Biochemist: The target is a DUF6451 domain-containing protein from Schistosoma, with this sequence: MEDVKTFTYLGSMIDERGGSDADVKARTSKARATYLQLRNVWNSEQLSTNTRVRIFNTNVKTVLLYGAETWRTTKAIIQKIQMFINSCLRKILQIRWPNTINNNVLWERTNQIPVEEEIRRKRWKWIGHT

The starting antibody Fv, numbered sequentially along each chain, is: VH: QVQLQQSGPRLVRPSQTLSLTCAISGDSVSSKYNPWSWIRQSPSRGLEWLGRTFFASKWWNDYAVSVKSRITVNPDTSRNQFTLQLNSVTPEDTALYYCARGLWDFFVDVFAYWGQGTLVTVSS VL: QSALTQPASVSGSPGQSITISCTGTSSDIGYDGPVTWYQQHPDKAPKVLLYYNDERDSGVSSRFSGSKSGNTASLTISGLQAEDQADYHCSSETRNNQEVFGGGTKLTVL

Backbone model:
């Protein structure tokens, strides 16, 4: 019997709750692709930082968090989503080691809140309108 | 599952174009948000990412700066494959060439599926 | 040469711990680029060991761990075993969407 040893690393990373895993994978893959499609925005010397953050929020973050109110996610997955958002924002603001800032300062400068709170607010709105 | 099968010449003369093909089974080259990459390996350079193609709203390419002026990576949806063309090769392009499918699930930037490798020698 | 710097070789005896470094720049690892580690046995393609700095792939022993600080990532292998003898590669992403690799480290288990 031929055994193809392919690591299913994303499968082991996914919560056993099921259902929402495919949605999260689709959202995160699409969000990364969308970020790459907008490379001219991030690299533009003509656009202000505030404009780049606004474009990020409306194009990348919106794609990423679409339907997030229905996700049954673990803290580990939420942390990865938060790390991705923070990484993109740092790249947009051109913040790199050793001149880094902590997450609270990053969020203040970009008018962001923690992603866990964003999802929680989406869930409250969703419950209120269903 | 996803399998990648490479083909192409193993000997290329200097100044010619190196052309390799990667045939895909178990997935579609046009699957959205899946990067298809070429990576080479040599004793002097180790692993070196050369470029990728992926489909989203359209076909996109990203190329390594070191080869950007000489490289083209193209999908072929009718044959479910993608190709590498590297122009104006020199002996420094001698390497083991891999095609690979990347994964962007959960923002992971990893090369999860690899072809068998093609050792290409560039010499007269 | 390679965009990320790794030691060319590392050796250890069975049962020992070793660490392989991967040093980049402010444009990749220091620009908050996530780090992936690959294990490559002779005549085989690389396979994923760790991703996103310290997450183990499915089936990877807890003897493998990762960390990242500043421009430097580290792979630590505890309780060395003979099958750990292989080449180890790190990779990251630059701000300009380049995928970059280290030069590779040959681990010899004595």
């Amino acid at each position: 019997m031929e055994d193809v040893k392919t690591f299913t690393y994303l499968g082991s990373m996914i919560d056993e709750r099921g259902g929402s895993d495919a949605d999260v994978k689709a959202r995160t893959s699409k969000a990364r692709a969308t970020y790459l499609q907008l490379r001219n925005v991030w690299n533009s010397e003509q656009l202000s930082t505030n404009t780049r953050v606004r474009i990020f929020n409306t194009n990348v973050k919106t794609v990423l968090l679409y339907g997030a109110e229905t996700w049954r996610t673990t803290k580990a997955i939420i942390q990865k989503i938060q790390m991705f958002i923070n990484s993109c924002l740092r790249k947009i603001l051109q913040i790199r080691w050793p001149n880094t800032i902590n997450n609270n300062v990053l969020w203040e400068r970009t008018n962001q809140i923690p992603v866990e709170e964003e999802i929680r607010r989406k869930r409250w709105k969703w419950i209120g309108h269903t | 599952q996803v399998q990648l099968q490479q083909s192409g010449p193993r000997l290329v003369r200097p100044s010619q174009t190196l052309s390799l093909t990667c045939a895909i089974s178990g997935d579609s080259v046009s699957s959205k948000y899946n990067p298809w990459s070429w990576i080479r390996q040599s004793p002097s350079r180790g692993l070196e990412w050369l470029g990728r193609t992926f489909f989203a709203s359209k076909w996109w390419n990203d190329y390594a700066v070191s080869v950007k002026s000489r490289i083209t990576v193209n999908p072929d949806t009718s044959r479910n494959q993608f190709t590498l063309q590297l122009n104006s090769v020199t002996p420094e392009d001698t390497a083991l060439y891999y095609c690979a499918r990347g994964l962007w699930d959960f923002f992971v930037d990893v090369f999860a599926y690899w072809g068998q490798g093609t050792l290409v020698t560039v010499s007269s | 040469q390679s965009a990320l710097t790794q030691p060319a070789s590392v050796s250890g005896s069975p049962g020992q711990s070793i660490t392989i470094s991967c040093t980049g720049t402010s444009s990749d690892i220091g620009y908050d680029g996530p780090v992936t580690w690959y294990q490559q046995h002779p005549d085989k393609a690389p396979k994923v060991l760790l991703y996103y700095n310290d997450e183990r792939d499915s089936g990877v022993s807890s003897r493998f761990s990762g960390s990242k600080s500043g421009n430097t990532a580290s792979l630590t292998i505890s309780g060395l075993q003979a099958e750990d003898q292989a080449d180890y590669h790190c990779s990251s992403e630059t701000r300009n969407n380049q995928e970059v690799f280290g030069g590779g480290t040959k681990l010899t288990v004595l």

Structural biologist: All structures and binding effects here are model predictions, so experiments might show something different.

Biochemist: The first trial changes light tyrosine 31 to tryptophan and light aspartate 57 to alanine. Tyr31 rests against target Lys91, Gln94 and Arg96, and Asp57 against target Phe7; they hydrogen-bond to the target backbone at Lys91 and Tyr9, respectively. If built, would this variant beat the starting design?

Structural biologist: Probably not; it is predicted to fall short, with no reliable bound position. Alanine cannot make aspartate's side-chain hydrogen bond, and tryptophan may be too bulky, but either mutation could be responsible.

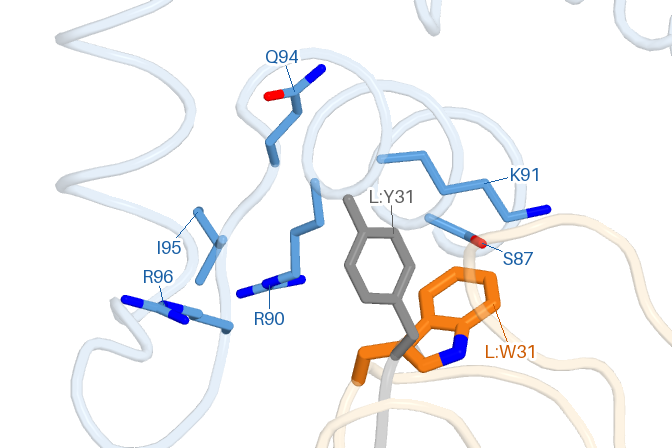
Light tyrosine 31 to tryptophan near target Lys91, Gln94 and Arg96, with the old side chain gray, the new one orange and target residues blue. These views use one predicted model apiece and draw its polar contacts as dashes; only those that persist from model to model count as bonds in the text.

Biochemist: Next come heavy tryptophan 104 to tyrosine and heavy tyrosine 113 to glutamine, both in CDR-H3. Trp104 lies along a target helix at Ser29, Arg32, Ala33 and Leu36, while Tyr113 touches target Thr6. Does the pair compromise binding relative to the running best?

Structural biologist: Yes, severely, in the prediction. No dependable complex emerges. A smaller ring at 104 may cover the helix less well, though the two effects cannot be separated.

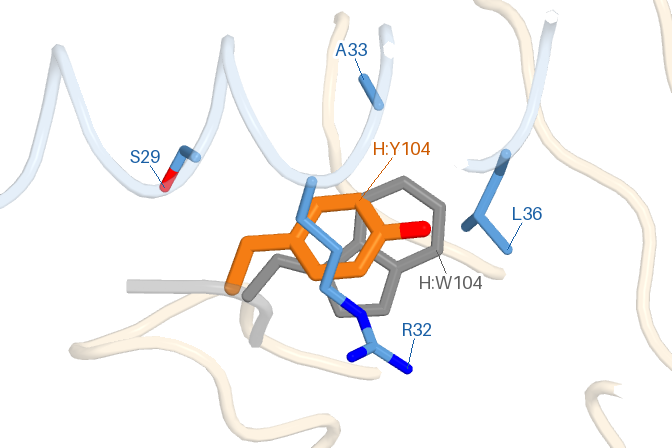
Heavy tryptophan 104 to tyrosine beside target Ser29, Arg32, Ala33 and Leu36.

Biochemist: In the same loop, heavy Phe106 nestles against target Leu10, Ile14, Val24 and Lys25, its backbone hydrogen-bonding to Thr28. Tighter or looser binding after phenylalanine 106 to isoleucine?

Structural biologist: Looser, as modelled. The new contacts are uncertain, but a branched side chain may lack the ring's reach across that largely hydrophobic patch.

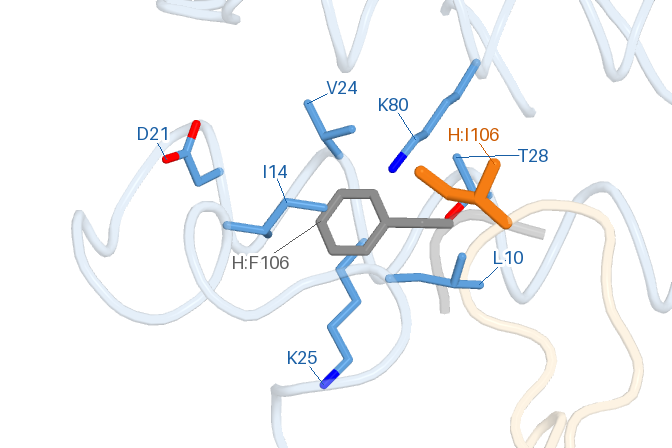
Heavy phenylalanine 106 to isoleucine among target Leu10, Ile14, Val24 and Lys25.

Biochemist: Now take heavy phenylalanine 107 to leucine with heavy alanine 112 to isoleucine. Phe107 sits among target Thr28, Leu64, Lys80, Ile81 and Phe84; Ala112 has no consistent target contact. Would this variant outdo the running best?

Structural biologist: Probably not; it is expected to fall far short, and its placement is unresolved. Leucine might fit that pocket between helices poorly, or the larger residue at 112 might distort CDR-H3.

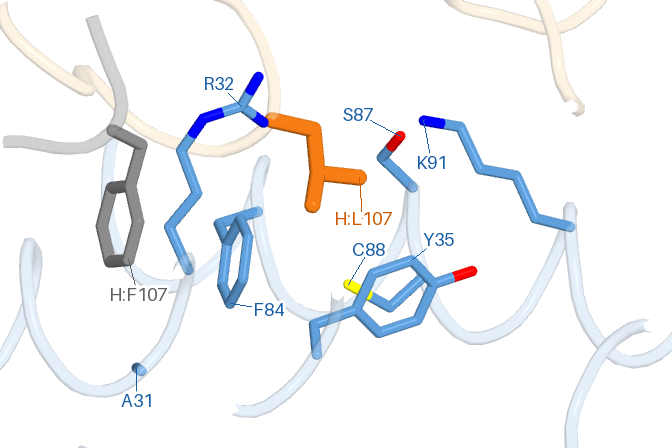
Heavy phenylalanine 107 to leucine, overlaid on the earlier pose, near target Arg32, Tyr35 and Phe84.

Biochemist: Heavy Tyr113 touches only target Thr6. Does tyrosine 113 to isoleucine, alone, compromise binding?

Structural biologist: Yes, predicted binding drops sharply, leaving no trustworthy arrangement to inspect. One contact hardly explains that much; perhaps the ring also supports the base of CDR-H3.

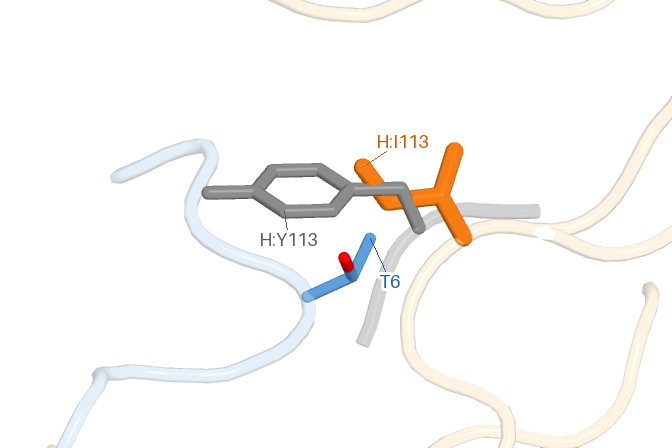
Heavy tyrosine 113 to isoleucine next to target Thr6.

Biochemist: Back in CDR-L1, light Tyr31 hydrogen-bonds to the backbone of target Lys91. Tighter or looser after tyrosine 31 to phenylalanine?

Structural biologist: Neither, really; the predictions are about level. That bond disappears, but the ring keeps its neighbours and adds target Ile95, while light Arg95 gains a hydrogen bond to target Gln94. The hydroxyl seems dispensable, and the running best is unchanged.

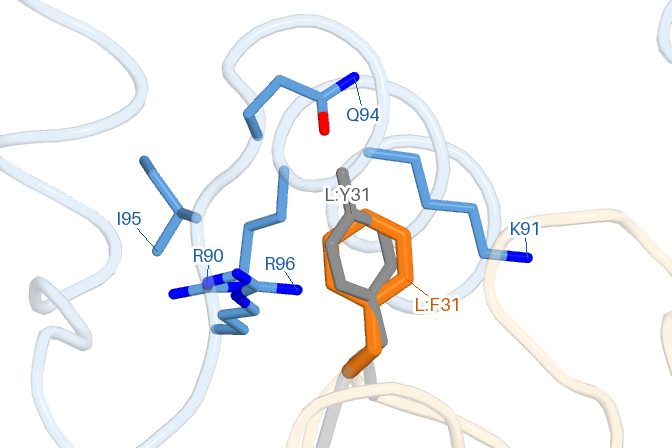
Light tyrosine 31 to phenylalanine against target Lys91, Gln94, Ile95 and Arg96.

Biochemist: Suppose heavy phenylalanine 106 to leucine were built, replacing the ring that meets target Leu10, Ile14, Val24 and Lys25. Would it beat the running best?

Structural biologist: Probably not; computed binding is weaker. Leucine only grazes target Thr28, and heavy Asp105 loses its hydrogen bond to target Ser29. As with isoleucine, being hydrophobic appears insufficient here.

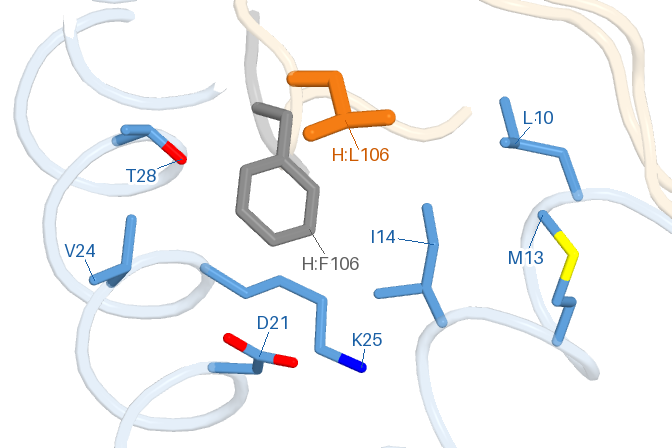
Heavy phenylalanine 106 to leucine near target Leu10, Val24, Lys25 and Thr28.

Biochemist: Heavy Trp104 covers the target helix from Ser29 to Leu36, with a hydrogen bond from its backbone to Ser29. Does tryptophan 104 to alanine compromise binding?

Structural biologist: Yes, it is predicted to. Alanine just brushes Ser29, and the antibody shifts. Heavy Phe54 picks up target Leu36, but heavy Asp105 and Phe106 lose hydrogen bonds to the helix, and Phe106 leaves target Lys25. The broad indole probably helps seat the neighbouring loop residues too.

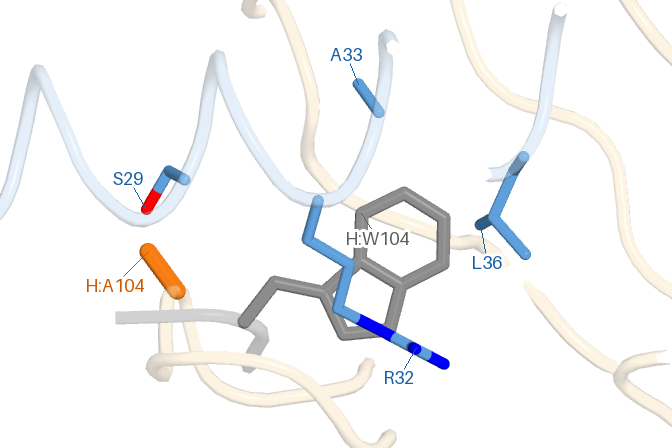
Heavy tryptophan 104 to alanine facing target Ser29, Arg32, Ala33 and Leu36.

Biochemist: In CDR-H2, heavy Phe54 leans on target Ala33. Tighter or looser after phenylalanine 54 to glutamine?

Structural biologist: Much looser, by prediction, with no well-defined binding position. The target's small alanine probably leaves a flat, nonpolar spot on the helix that suits a ring better than a flexible amide.

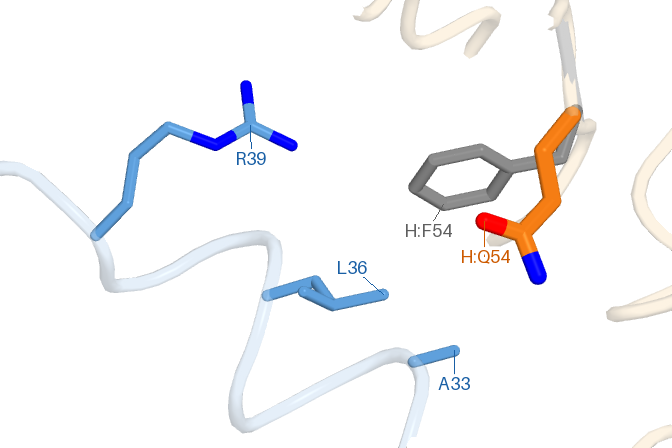
Heavy phenylalanine 54 to glutamine, overlaid on the earlier pose, near target Ala33, Leu36 and Arg39.

Biochemist: Another trial pairs heavy tryptophan 104 to tyrosine with heavy phenylalanine 106 to valine. The original rings cover the target around Arg32 and Val24, respectively. Would this variant bind better than the running best?

Structural biologist: Probably not; it is modelled as far weaker and cannot be placed reliably. Shrinking both side chains plausibly removes too much packing, though neither mutation is tested alone.

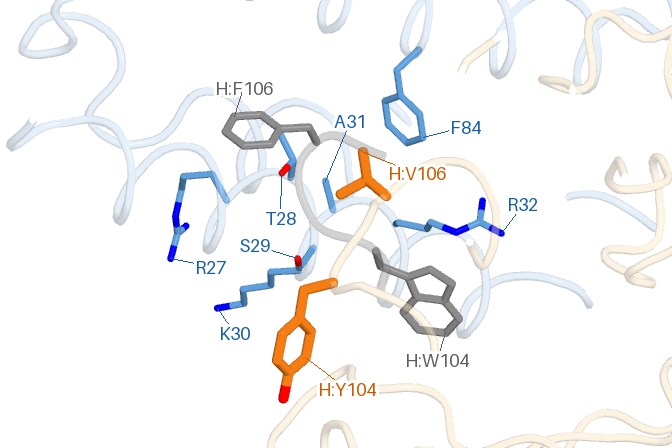
Heavy tryptophan 104 to tyrosine and phenylalanine 106 to valine, overlaid on the earlier pose, near target Thr28, Ser29 and Arg32.

Biochemist: Heavy phenylalanine 106 to tyrosine adds a hydroxyl to the ring beside target Leu10, Ile14, Val24 and Lys25. Does that compromise binding?

Structural biologist: No, it roughly matches the running best in the prediction, without replacing it. On the target, tyrosine keeps Val24, Lys25 and Thr28, trades Leu10 and Ile14 for Ile77, and hydrogen-bonds to Asp21. Heavy Trp104 and Asp105 lose their bonds to target Ser29, perhaps cancelling the gain. An aromatic ring seems to be what this position prefers.

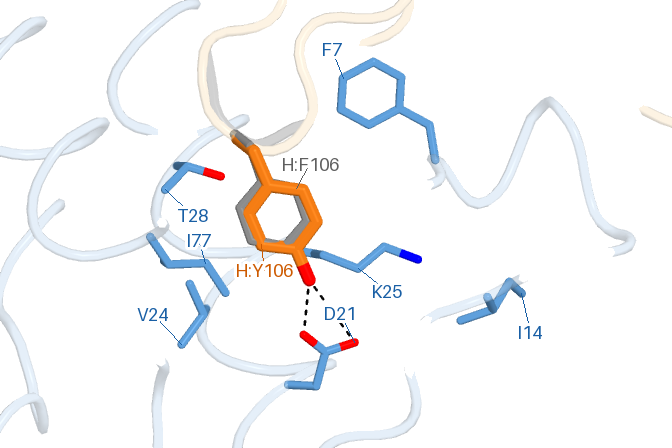
Heavy phenylalanine 106 to tyrosine among target Asp21, Val24, Lys25 and Ile77.

Biochemist: Return to the ring resting on target Ala33. Tighter or looser after heavy phenylalanine 54 to arginine?

Structural biologist: Far looser is the expectation, and the bound geometry is unclear. Like glutamine, arginine puts a polar group on a seemingly nonpolar spot, and nearby target Arg39 may also repel it.

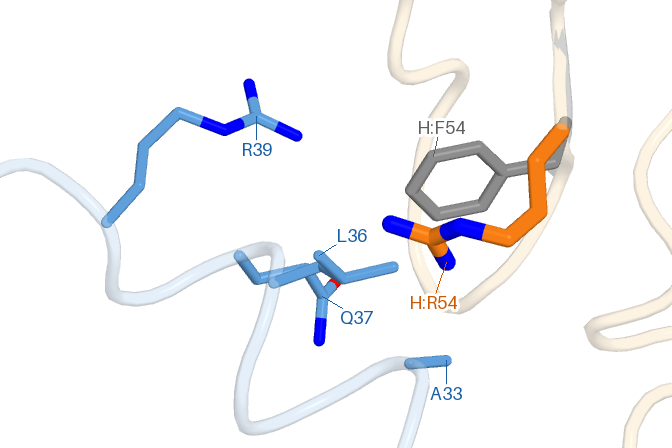
Heavy phenylalanine 54 to arginine, overlaid on the earlier pose, near target Ala33, Gln37 and Arg39.

Biochemist: Heavy Phe107 occupies the pocket of target Thr28, Leu64, Lys80, Ile81 and Phe84. Assuming phenylalanine 107 to methionine were built, would it beat the running best?

Structural biologist: Most likely, yes; predicted binding improves, and this becomes the running best. Methionine keeps all those partners except Leu64. The antibody shifts, heavy Trp60 meets target Arg39, and the backbone bond to target Thr28 passes from heavy Phe106 to Asp105, whose side chain loses its bond to target Ser29. A flexible, unbranched side chain may let the loop settle more comfortably.

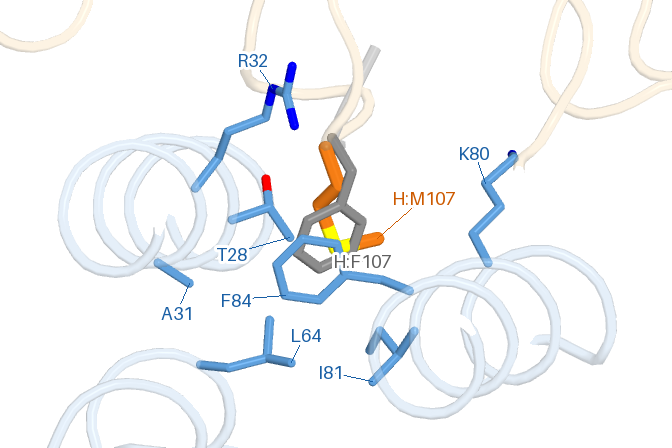
Heavy phenylalanine 107 to methionine among target Thr28, Leu64, Lys80, Ile81 and Phe84.

Biochemist: With that methionine in place, heavy Asp105 touches target Lys25, and its backbone hydrogen-bonds to target Thr28 and Ser29. Does aspartate 105 to glutamate compromise binding?

Structural biologist: No, it is a predicted improvement and is carried forward. Glutamate makes the same contacts, so these do not explain the gain. Elsewhere, heavy Phe54 gains packing against target Ala33 and Gln37, while heavy Ser57 loses a hydrogen bond to Gln37. The longer acid might sit more easily beside the positive Lys25.

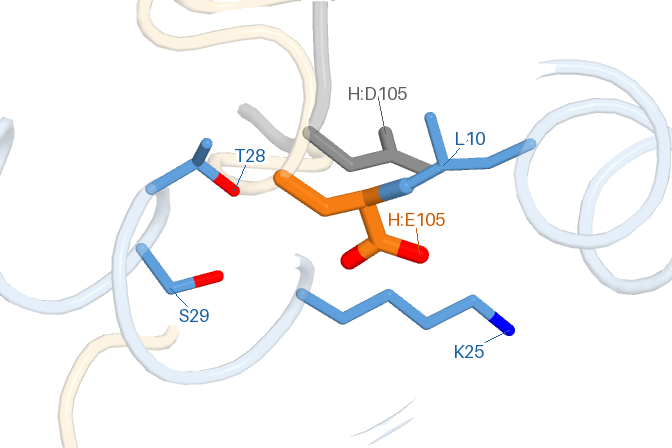
Heavy aspartate 105 to glutamate beside target Leu10, Lys25, Thr28 and Ser29.

Biochemist: Next are light tyrosine 31 to aspartate and light glycine 33 to glutamate. Tyr31 now lies against target Arg90, Lys91, Gln94, Ile95 and Arg96, hydrogen-bonding to Arg96 and Ser87; Gly33 scarcely reaches target Ser87. Tighter or looser?

Structural biologist: Tighter, as computed, so both join the running best. The antibody shifts: light Glu33 hydrogen-bonds to target Ser87, while light Asp31 merely skims target Met83. Heavy Ala56 and Ser57 engage target Gln37, although light Ser26 and Gly30 let go of target Arg96 and Trp97, and light Glu55 packs less against target Lys80. Added negative charge may suit this basic surface, but neither mutation can take the credit alone.

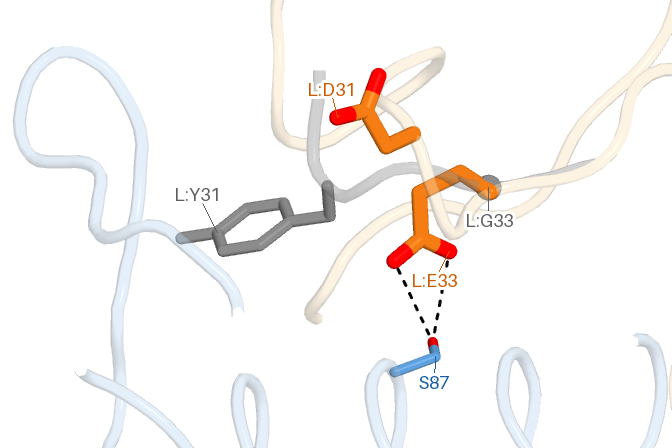
Light tyrosine 31 to aspartate and glycine 33 to glutamate near target Ser87, with the old binder overlaid on the new pose.

Biochemist: Consider heavy tyrosine 33 to phenylalanine with heavy phenylalanine 54 to arginine. Tyr33, in CDR-H1, touches target Ser29, Lys30 and Ala33, and Phe54 now touches target Ala33 and Leu36. Would this variant beat the running best?

Structural biologist: Probably not; it is predicted to fall far short, with no credible placement, so neither is kept. Arginine at 54 is already unfavorable alone and may account for this, leaving the effect at heavy 33 unknown.

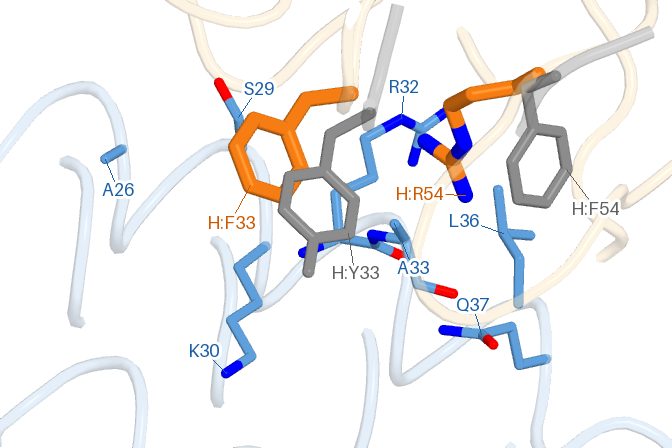
Heavy tyrosine 33 to phenylalanine and phenylalanine 54 to arginine, overlaid on the earlier pose, near target Ser29, Lys30, Ala33 and Leu36.

Biochemist: Which design comes out best overall?

Structural biologist: The one combining heavy phenylalanine 107 to methionine and aspartate 105 to glutamate with light tyrosine 31 to aspartate and glycine 33 to glutamate. Its interface is modelled with confidence, and its predicted binding is far better than the starting design's. Its sequence is: VH: QVQLQQSGPRLVRPSQTLSLTCAISGDSVSSKYNPWSWIRQSPSRGLEWLGRTFFASKWWNDYAVSVKSRITVNPDTSRNQFTLQLNSVTPEDTALYYCARGLWEFMVDVFAYWGQGTLVTVSS VL: QSALTQPASVSGSPGQSITISCTGTSSDIGDDEPVTWYQQHPDKAPKVLLYYNDERDSGVSSRFSGSKSGNTASLTISGLQAEDQADYHCSSETRNNQEVFGGGTKLTVL

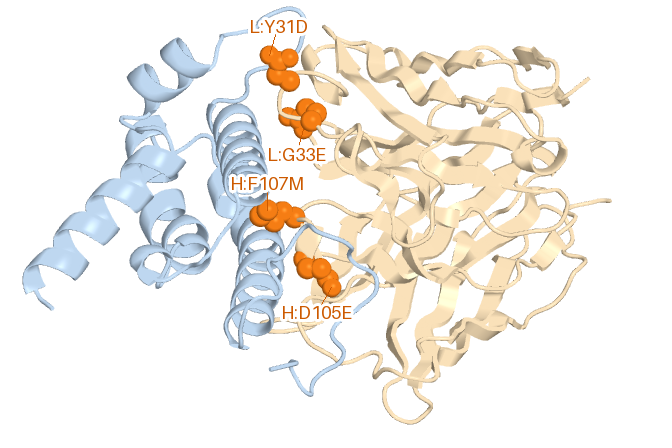
The whole final complex, with the target pale blue, the binder pale orange and side chains that differ from the start as orange spheres.

Biochemist: So what does this target want from a binder?

Structural biologist: The predictions favor aromatic cover over the target helix from Ser29 to Leu36, supplied by heavy Trp104 and Phe54, with heavy Tyr33 alongside. They favor flexible, hydrophobic methionine at heavy 107, against target Ile81 and Phe84, and glutamate at heavy 105, beside target Lys25.

Around that core, acids complement a basic surface. Light Asp31 and Glu33 are favored as a pair. Modelled salt bridges, untested by mutation, also join target Arg32 to heavy Asp109 and light Glu93 and Glu99, and other antibody acids meet target Arg39, Lys80 and Arg90.

The predictions argue against glutamine or arginine at heavy 54, shrinking heavy 104, and branched aliphatic residues at heavy 106 or 113. Those last two positions make no clear target contact in the best design, but their trials on the starting design favor keeping both aromatic.